# Designing a minibinder for the ATP synthase epsilon chain

Our target is the ATP synthase epsilon chain from Coriobacteriia.

Here is its sequence: MAELTCQFVRPDRLLFEGPVQSLVLVTASGELGVWPGHAAEICALGDGVVRLNLREEDGGGTTHIIISGGYAEIGGEEVIILADHARRSDDIEPDVVRDTREAAFDARDALPERDSRRAYYDEKIKWCNLLLKHAQDTAVTPDA

And here is our starting minibinder: NFFTSDAILSHLDNLVKTAAMIGEEDEEIAKRKREEAERALEEGDKERAQEILQETYERFVGL

This is the structural model for those sequences.
């Protein structure tokens, strides 16, 4: 069978489940395209955009999911993506992300320079920056 | 309803660890959420336990 299904999972919820024509993962070494019949492999995910190319019978187009970290289990007919951080690009709310980033800066800067808790806020800032980068790519903003 | 009951509690245990990296008060909040979800599962309310998992994730991981 020349079909590929994708389960895209974040630790608290499922973000996508269904058939795809193909998908493009982002790994530490670059992008990896996956089509039906791909050899089995497990790969570590990087930071960036995963692209899910939908079948024409499902309406076509490409779904973009922003990720940071995790791994993917690839088989010939199924891909399971377990992302440490993930957000659909069409679900990004830039004002909320900016507020979250500002709060993380404030909380980090309130900690001593060698405090181990600064890393938590550094990672949150990094994630917010990645989301904001891709929010510009997904919106059509009227000039009015 | 995607996750099993065991998976819900396992993910909440991981969130307790994340909260502990933030601080003692955050860790206590996460532990109470874990206990609340466990009670919901004991009462057969898996949907409530799943909601608690999602709320806790949003609180400590967010976005």
């Amino acid at each position: 069978m020349a079909e590929l299904t994708c389960q895209f999972v974040r630790p608290d919820r499922l973000l996508f489940e269904g058939p795809v024509q193909s998908l493009v993962l982002v790994t530490a070494s670059g992008e990896l395209g996956v089509w039906p019949g791909h050899a089995a492999e497990i790969c570590a995910l990087g930071d960036g955009v995963v692209r899910l190319n939908l079948r024409e019978e499902d309406g076509g187009g490409t779904t973009h999911i922003i990720i940071s970290g995790g791994y993917a289990e690839i088989g010939g007919e199924e891909v399971i993506i377990l992302a440490d951080h993930a957000r659909r690009s069409d679900d990004i709310e830039p004002d909320v992300v900016r507020d979250t980033r500002e709060a993380a800066f404030d909380a980090r800067d309130a900690l001593p320079e060698r405090d181990s808790r600064r890393a938590y806020y550094d990672e949150k800032i990094k994630w917010c920056n990645l989301l904001l980068k891709h929010a510009q790519d997904t919106a059509v903003t009227p000039d009015a | 309803n995607f996750f099993t009951s065991d998976a819900i509690l396992s993910h909440l245990d991981n969130l307790v660890k994340t909260a502990a990296m933030i601080g003692e008060e955050d860790e206590e909040i996460a532990k109470r959420k874990r206990e609340e979800a466990e009670r919901a599962l004991e009462e057969g309310d898996k949907e409530r336990a799943q909601e608690i998992l999602q709320e806790t994730y949003e609180r400590f991981v967010g976005l």

All structures and binding outcomes here are computational predictions, not experimental measurements.

## The two ends of the binder

We begin with the binder mutations F60Y+V61T+G62W. In this mutant, the bond with the target is predicted to be far weaker than in the starting sequence, our working design. Binder F60 and V61 close helix 3, where their backbones hydrogen-bond to target Y120 and K124, and binder G62 just grazes K124. The mutant cannot be placed reliably on the target. A bulky tryptophan may crowd this corner, but we cannot separate the three mutations.

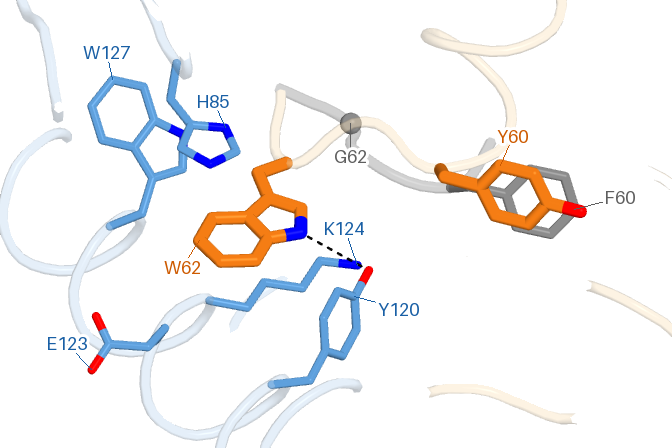
Here are G62W and F60Y, with old side chains in gray, new ones in orange, and target residues including Y120, K124 and W127 in blue. Here and below, any dashes link polar atoms that lie close in one sampled model; the text counts only contacts that most of the models share.

At the other end, F2Y is a probable wash for predicted binding. Binder F2 rests against target V9 and L14, whereas the more polar tyrosine finds no lasting partner. Elsewhere, binder H11 loses a hydrogen bond to the target backbone and binder Q54 gains one. Apparently the packing at position 2 is dispensable here, though F2 stays.

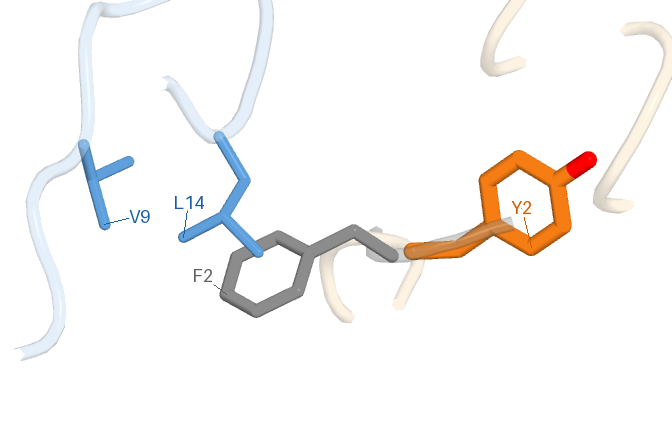
F2Y appears beside target V9 and L14.

Next is I22W+F60L, and its computed effect is highly unfavorable for binding. Both original residues meet target Y120, binder I22 through packing and binder F60 through its backbone. With one enlarged and the other trimmed, no convincing complex emerges. Perhaps the fit around that tyrosine is upset, though neither mutation is tested alone.

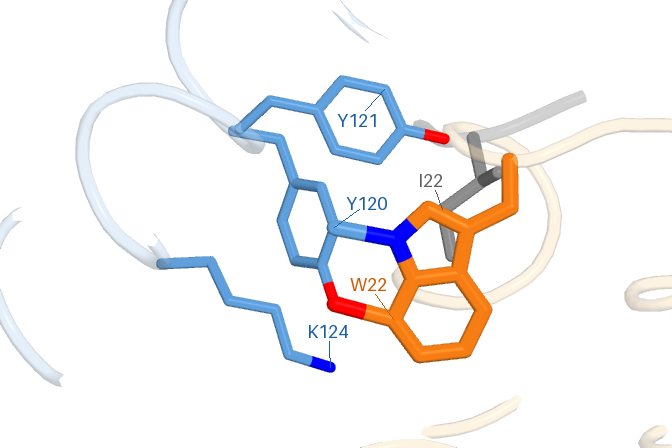
I22W is shown with target Y120, Y121 and K124.

The binder with Q54M+V61G is predicted to be a much weaker hit than the working design. Binder Q54 normally lies against target D12 and R13, and the backbone of binder V61 bonds to target K124. We get no dependable arrangement for the mutant. Methionine removes a polar group beside charged residues, and glycine tends to loosen helices, so either could contribute.

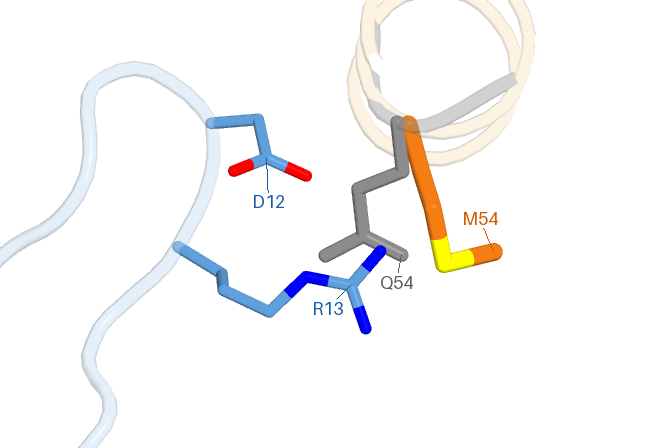
Q54M is laid onto the earlier design's pose, next to target D12 and R13.

The L63G mutation severely compromises predicted affinity for the target. Leucine, the binder's last residue, nestles against target V97, T100 and L131 while its backbone bonds to target R87. With glycine, the binder has no well-defined placement. Since this is a single mutation, we can reasonably infer that the tail is an anchor, needing nonpolar bulk, limited flexibility, or both.

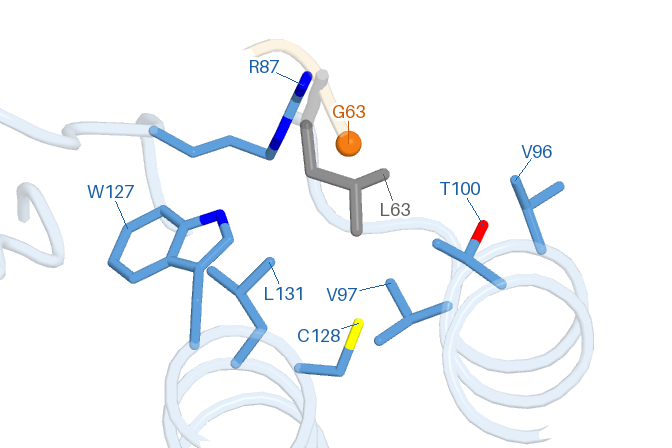
L63G is shown among target residues including R87, V97, T100 and L131.

## The target's P11 loop and the patch around L131

Once H11L is in the sequence, affinity is expected to be about the same. Binder H11, on helix 1, touches target P11 and hydrogen-bonds to its backbone. Leucine keeps the packing but cannot make the bond. That bond therefore seems optional, or else nonpolar contact compensates for it. The working design keeps histidine.

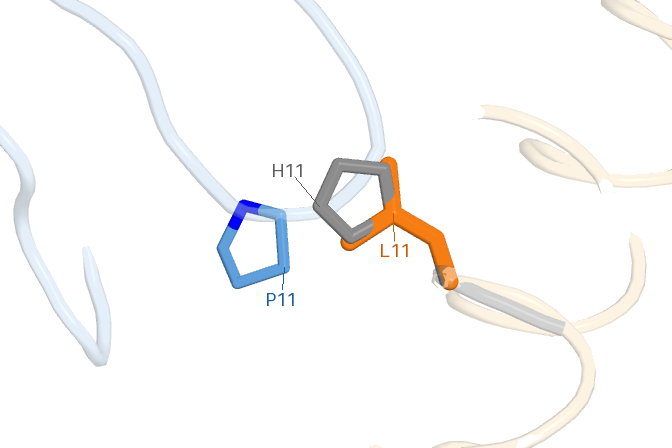
Binder mutation H11L is drawn with target P11.

In the Q50S+L53I+E58P mutant, the modelled bond with the target is far weaker than in the working design. Along helix 3, binder Q50 bonds to the backbone of target D12, binder L53 leans on that same aspartate, and binder E58 forms a salt bridge with target R13. The mutant yields no trustworthy complex. Proline inside a helix is a natural suspect, but the other mutations may matter too.

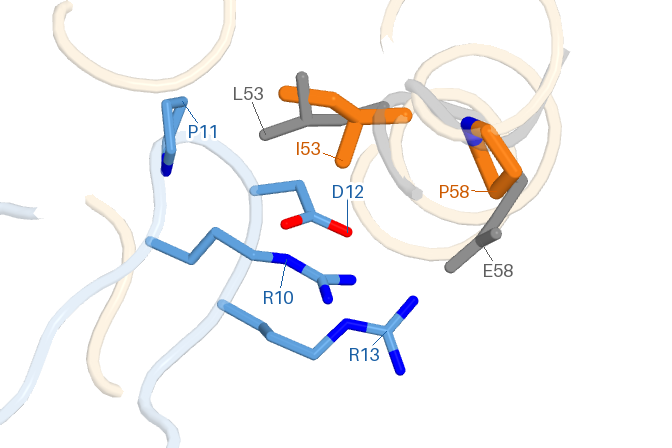
L53I and E58P are overlaid on the earlier design's pose, with target R10 through R13.

Now take L63P, a probable improvement in predicted binding. Proline preserves leucine's contacts with target V97, T100 and L131 and adds C128, and its backbone bonds to target W127. Nearby, binder E58 trades target R13 for R87, and the backbone bond to target K124 passes from binder V61 to G62. Plausibly the ring supplies nonpolar surface while steadying the tail, at a position where there is no helix to break. We carry L63P forward in the working design.

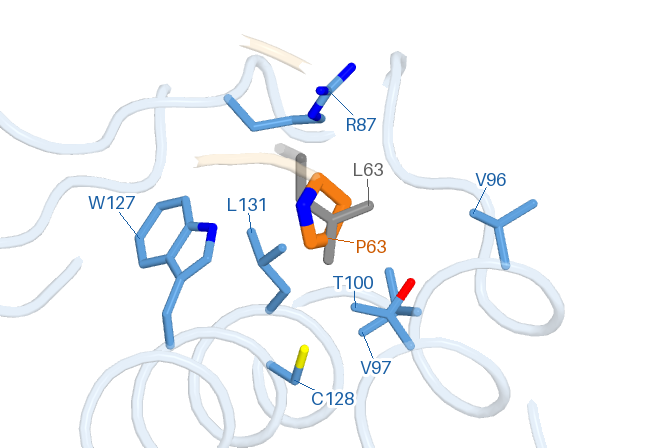
L63P appears with target residues including V97, T100, W127, C128 and L131.

For F2M+F60L, the computed effect on binding is roughly neutral. Methionine gives up binder F2's packing against target V9 and L14, much as tyrosine does. Binder L60 retains the hydrogen bonds to target Y120 and K124. Those use the binder's backbone, which may be why the aromatic ring can go. Neither mutation is kept.

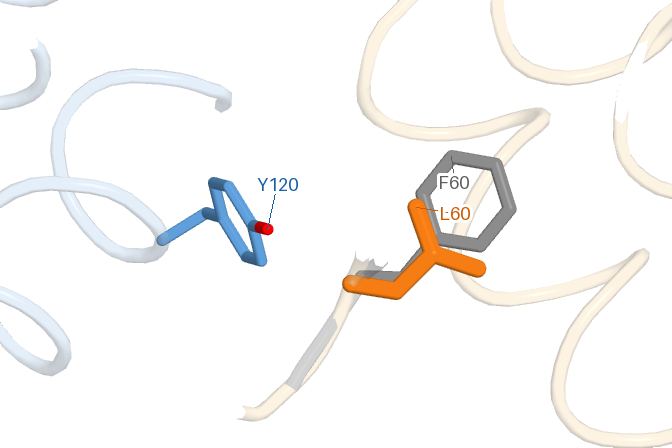
F60L is shown next to target Y120.

The binder with L53F+G62R comes out as a far weaker predicted hit than the working design. Beforehand, binder L53 contacts target D12 and the backbone of binder G62 bonds to target K124. Afterward, the binder's position is uncertain. Phenylalanine could crowd the aspartate, or arginine could bring unwelcome bulk and positive charge toward the lysine.

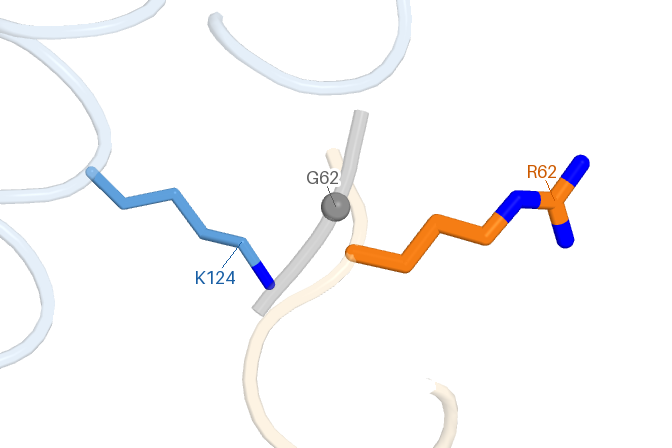
G62R is shown next to target K124.

Together, L53F+F60Y+P63E sharply compromise modelled affinity. They alter the binder where it meets target D12, target Y120 and K124, and the patch around target L131. No reliable structure results, so we cannot inspect new contacts. Charged glutamate seems ill suited to proline's largely nonpolar seat, but L53F and F60Y each appear in another poor mutant, so the blame stays open.

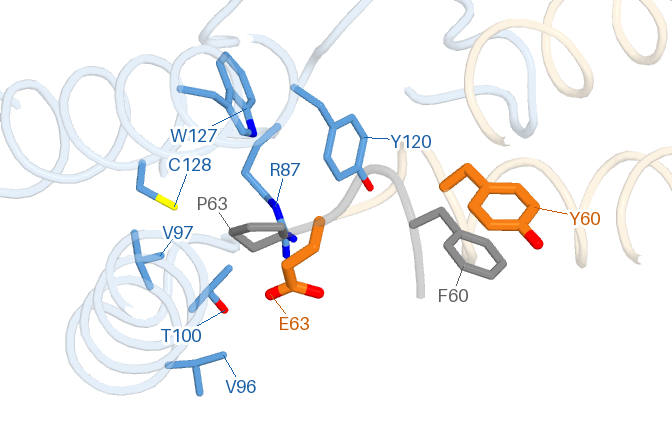
P63E and F60Y appear with target residues including V97, Y120, W127 and C128.

## Around target R10 and D12

Once Y57W is in the sequence, affinity is predicted to be much lower. Binder Y57 lies across target R10, P11 and D12 and hydrogen-bonds to the backbone of target D84. Tryptophan is larger and lacks the hydroxyl, and this mutant has no clear binding arrangement. The contacts do not tell us why the cost is so large in this sequence.

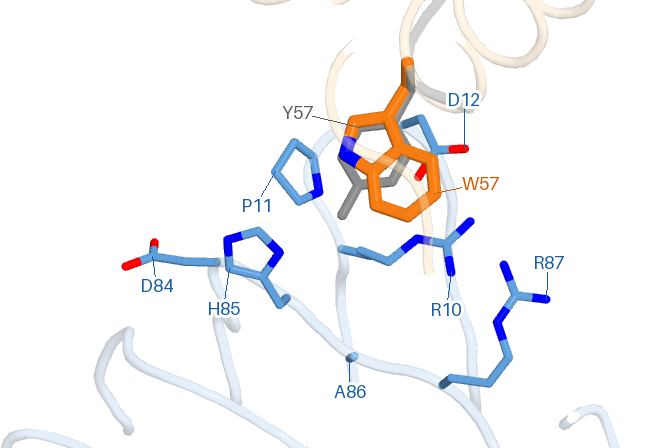
Y57W is superimposed on the earlier design's pose, near target R10, P11, D12 and D84.

In the T18I+P63R mutant, the computed bond with the target is far weaker than in the working design. Binder I18 still touches target Y120, as threonine does. Binder R63, however, abandons proline's patch, bonds through its backbone to target R10, and puts its positive charge near target R87. Binder E58 loses its salt bridges to those arginines, and the bond to target K124 slips from binder G62 back to V61. Lost packing and repulsion at the tail look like the likelier causes.

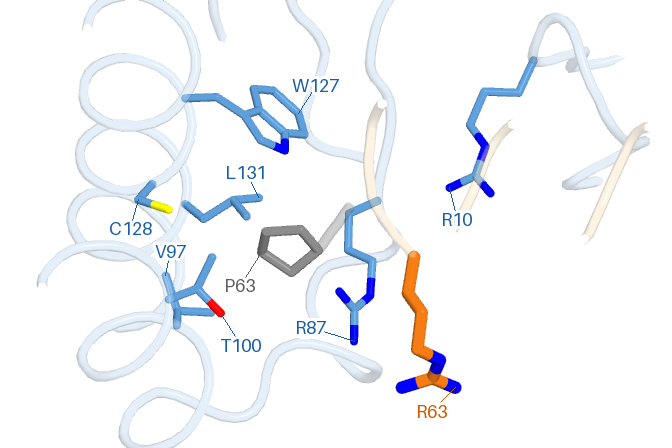
P63R is drawn with target residues including R10, R87, W127 and L131.

With F3T+H11L, we have a probable impairment of predicted binding, and a large one. Binder F3 spreads over target V9, P11, D12 and R13, whereas little threonine only brushes D12. Binder L11 again holds target P11 without the hydrogen bond. A like-charge approach between binder E58 and target D12 disappears, without rescuing the mutant. Since H11L alone is neutral in the starting sequence, suspicion falls on the missing ring.

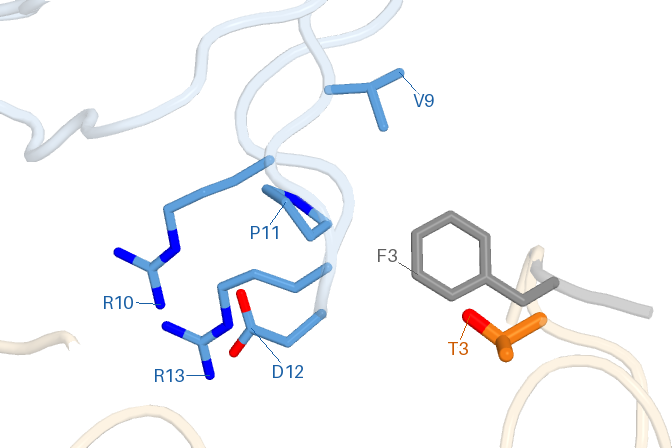
F3T is shown along target V9 through R13.

Next comes N1D+M21E+Y57W, and its computed effect is favorable for binding. Binder W57 keeps target R10 and D12 but loses tyrosine's contact with P11 and its bond to D84. Binder F2 shifts from target L14 toward Q7 and I80. Binder position 1 has no stable partner before or after, and position 21 only skims target R117.

Remember that Y57W alone fares very badly in this same background, so one or both acidic mutations must change the picture. Longer-range attraction to the target's positive residues is conceivable, but the direct contacts do not explain the reversal. All three mutations join the working design.

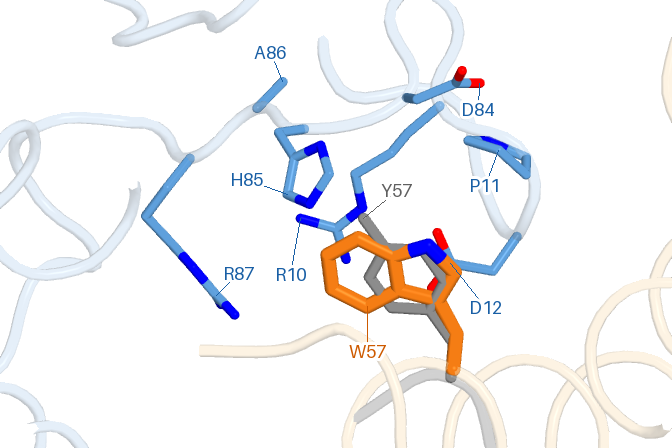
Y57W appears with target residues including R10, P11, D12 and D84.

## Along binder helices 1 and 3

The binder with R59L is predicted to be a hit comparable to the working design. Binder R59 makes only glancing contact with target Y120, and leucine makes none that persists. This position seems peripheral to the interface, and arginine stays.

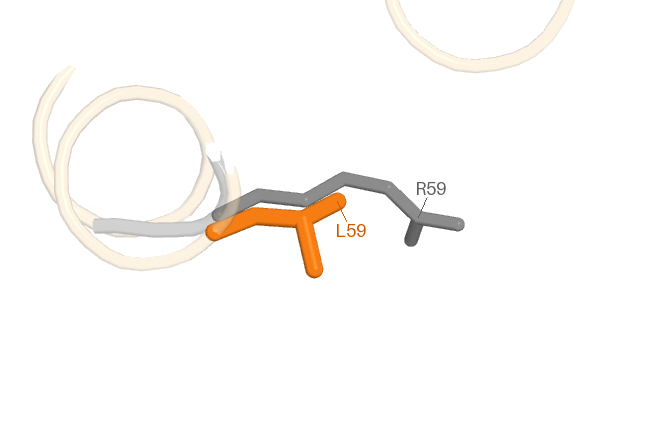
R59L is shown with no target residue near enough to draw.

The H11L+L53M+F60M mutations greatly compromise expected affinity. The original residues engage target P11, D12, and the Y120 and K124 pair, respectively, and the mutant cannot be positioned with any certainty. We have seen H11L tolerated, and leucine tolerated at binder position 60. That makes L53M a candidate, but F60M or the combination could also be responsible.

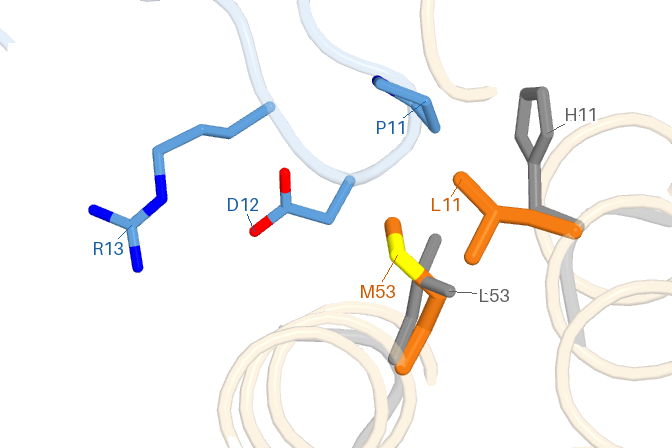
H11L and L53M are placed on the earlier design's pose, beside target P11, D12 and R13.

Once T4N+H11R is in the sequence, predicted affinity is higher. Neither threonine nor asparagine at binder position 4 holds on to the target. Binder R11, like histidine, rests on target P11 and hydrogen-bonds to its backbone, while binder W57 now reaches that proline too. Arginine's long chain and donor groups may suit this loop, but the contacts change little and we cannot credit either mutation alone. Both enter the working design.

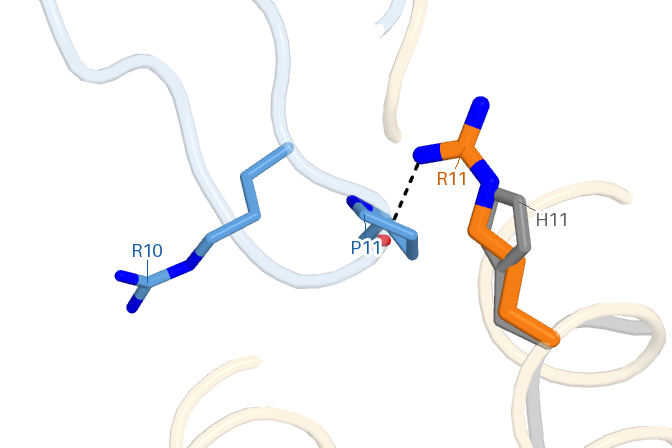
Binder mutation H11R is drawn with target R10 and P11.

In the E58V mutant, the predicted bond with the target is weaker than in the working design. Binder E58 forms salt bridges with target R10 and R87, despite lying near the negative target D12. Valine has no lasting contact. Binder Q50 also loses its bond to target D12, binder Q54 its packing on target R13, and binder P63 its bond to target R87. Glutamate's attractions apparently outweigh its repulsion, and we keep it.

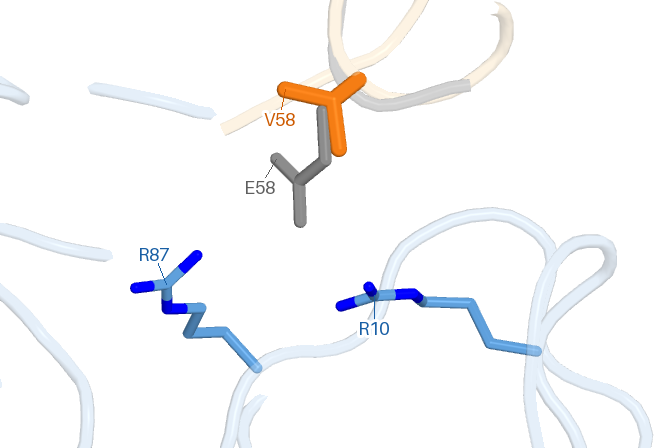
E58V is shown with target R10 and R87.

## The interface as a whole

Our best design carries N1D+T4N+H11R+M21E+Y57W+L63P. It is predicted to bind far better than the start, and its interface is modelled with confidence.

Here is its sequence: DFFNSDAILSRLDNLVKTAAEIGEEDEEIAKRKREEAERALEEGDKERAQEILQETWERFVGP

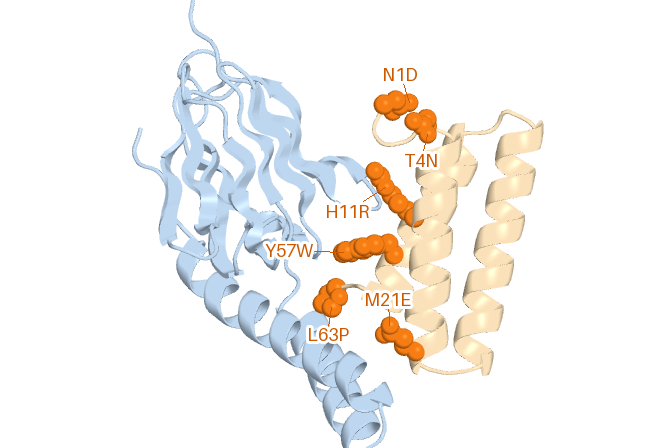
The whole final complex shows the target in pale blue and the binder in pale orange, with side chains that differ from the start as orange spheres.

So what does this target want? Around its P11 loop, the predictions favor broad packing alongside hydrogen bonds to the backbone. The binder supplies a phenylalanine ring at position 3, a large aromatic at 57, and donors at R11 and Q50, with L53 and Q54 against target D12. Tryptophan at 57 is favored only in sequences that also carry N1D+M21E, and arginine at 11 is seen only with T4N.

Further along, the predictions favor an acidic residue at binder position 58, facing target R10 and R87. Binder T18 and I22 cover target Y120, while the backbones of binder F60 and G62 engage the target's Y120 and K124 pair. At binder position 63 they favor a compact nonpolar side chain, with proline ahead of leucine, against target V97, T100, W127, C128 and L131.

Binder positions 2 and 59 tolerate the replacements tried, and 11 and 60 can accept leucine. The predictions argue against glycine at 63 and valine at 58. Less certainly, because the mutations come in groups, they also disfavor charge at 63, a small residue at 3, bulk at 62, proline within helix 3, and replacing binder L53 or V61.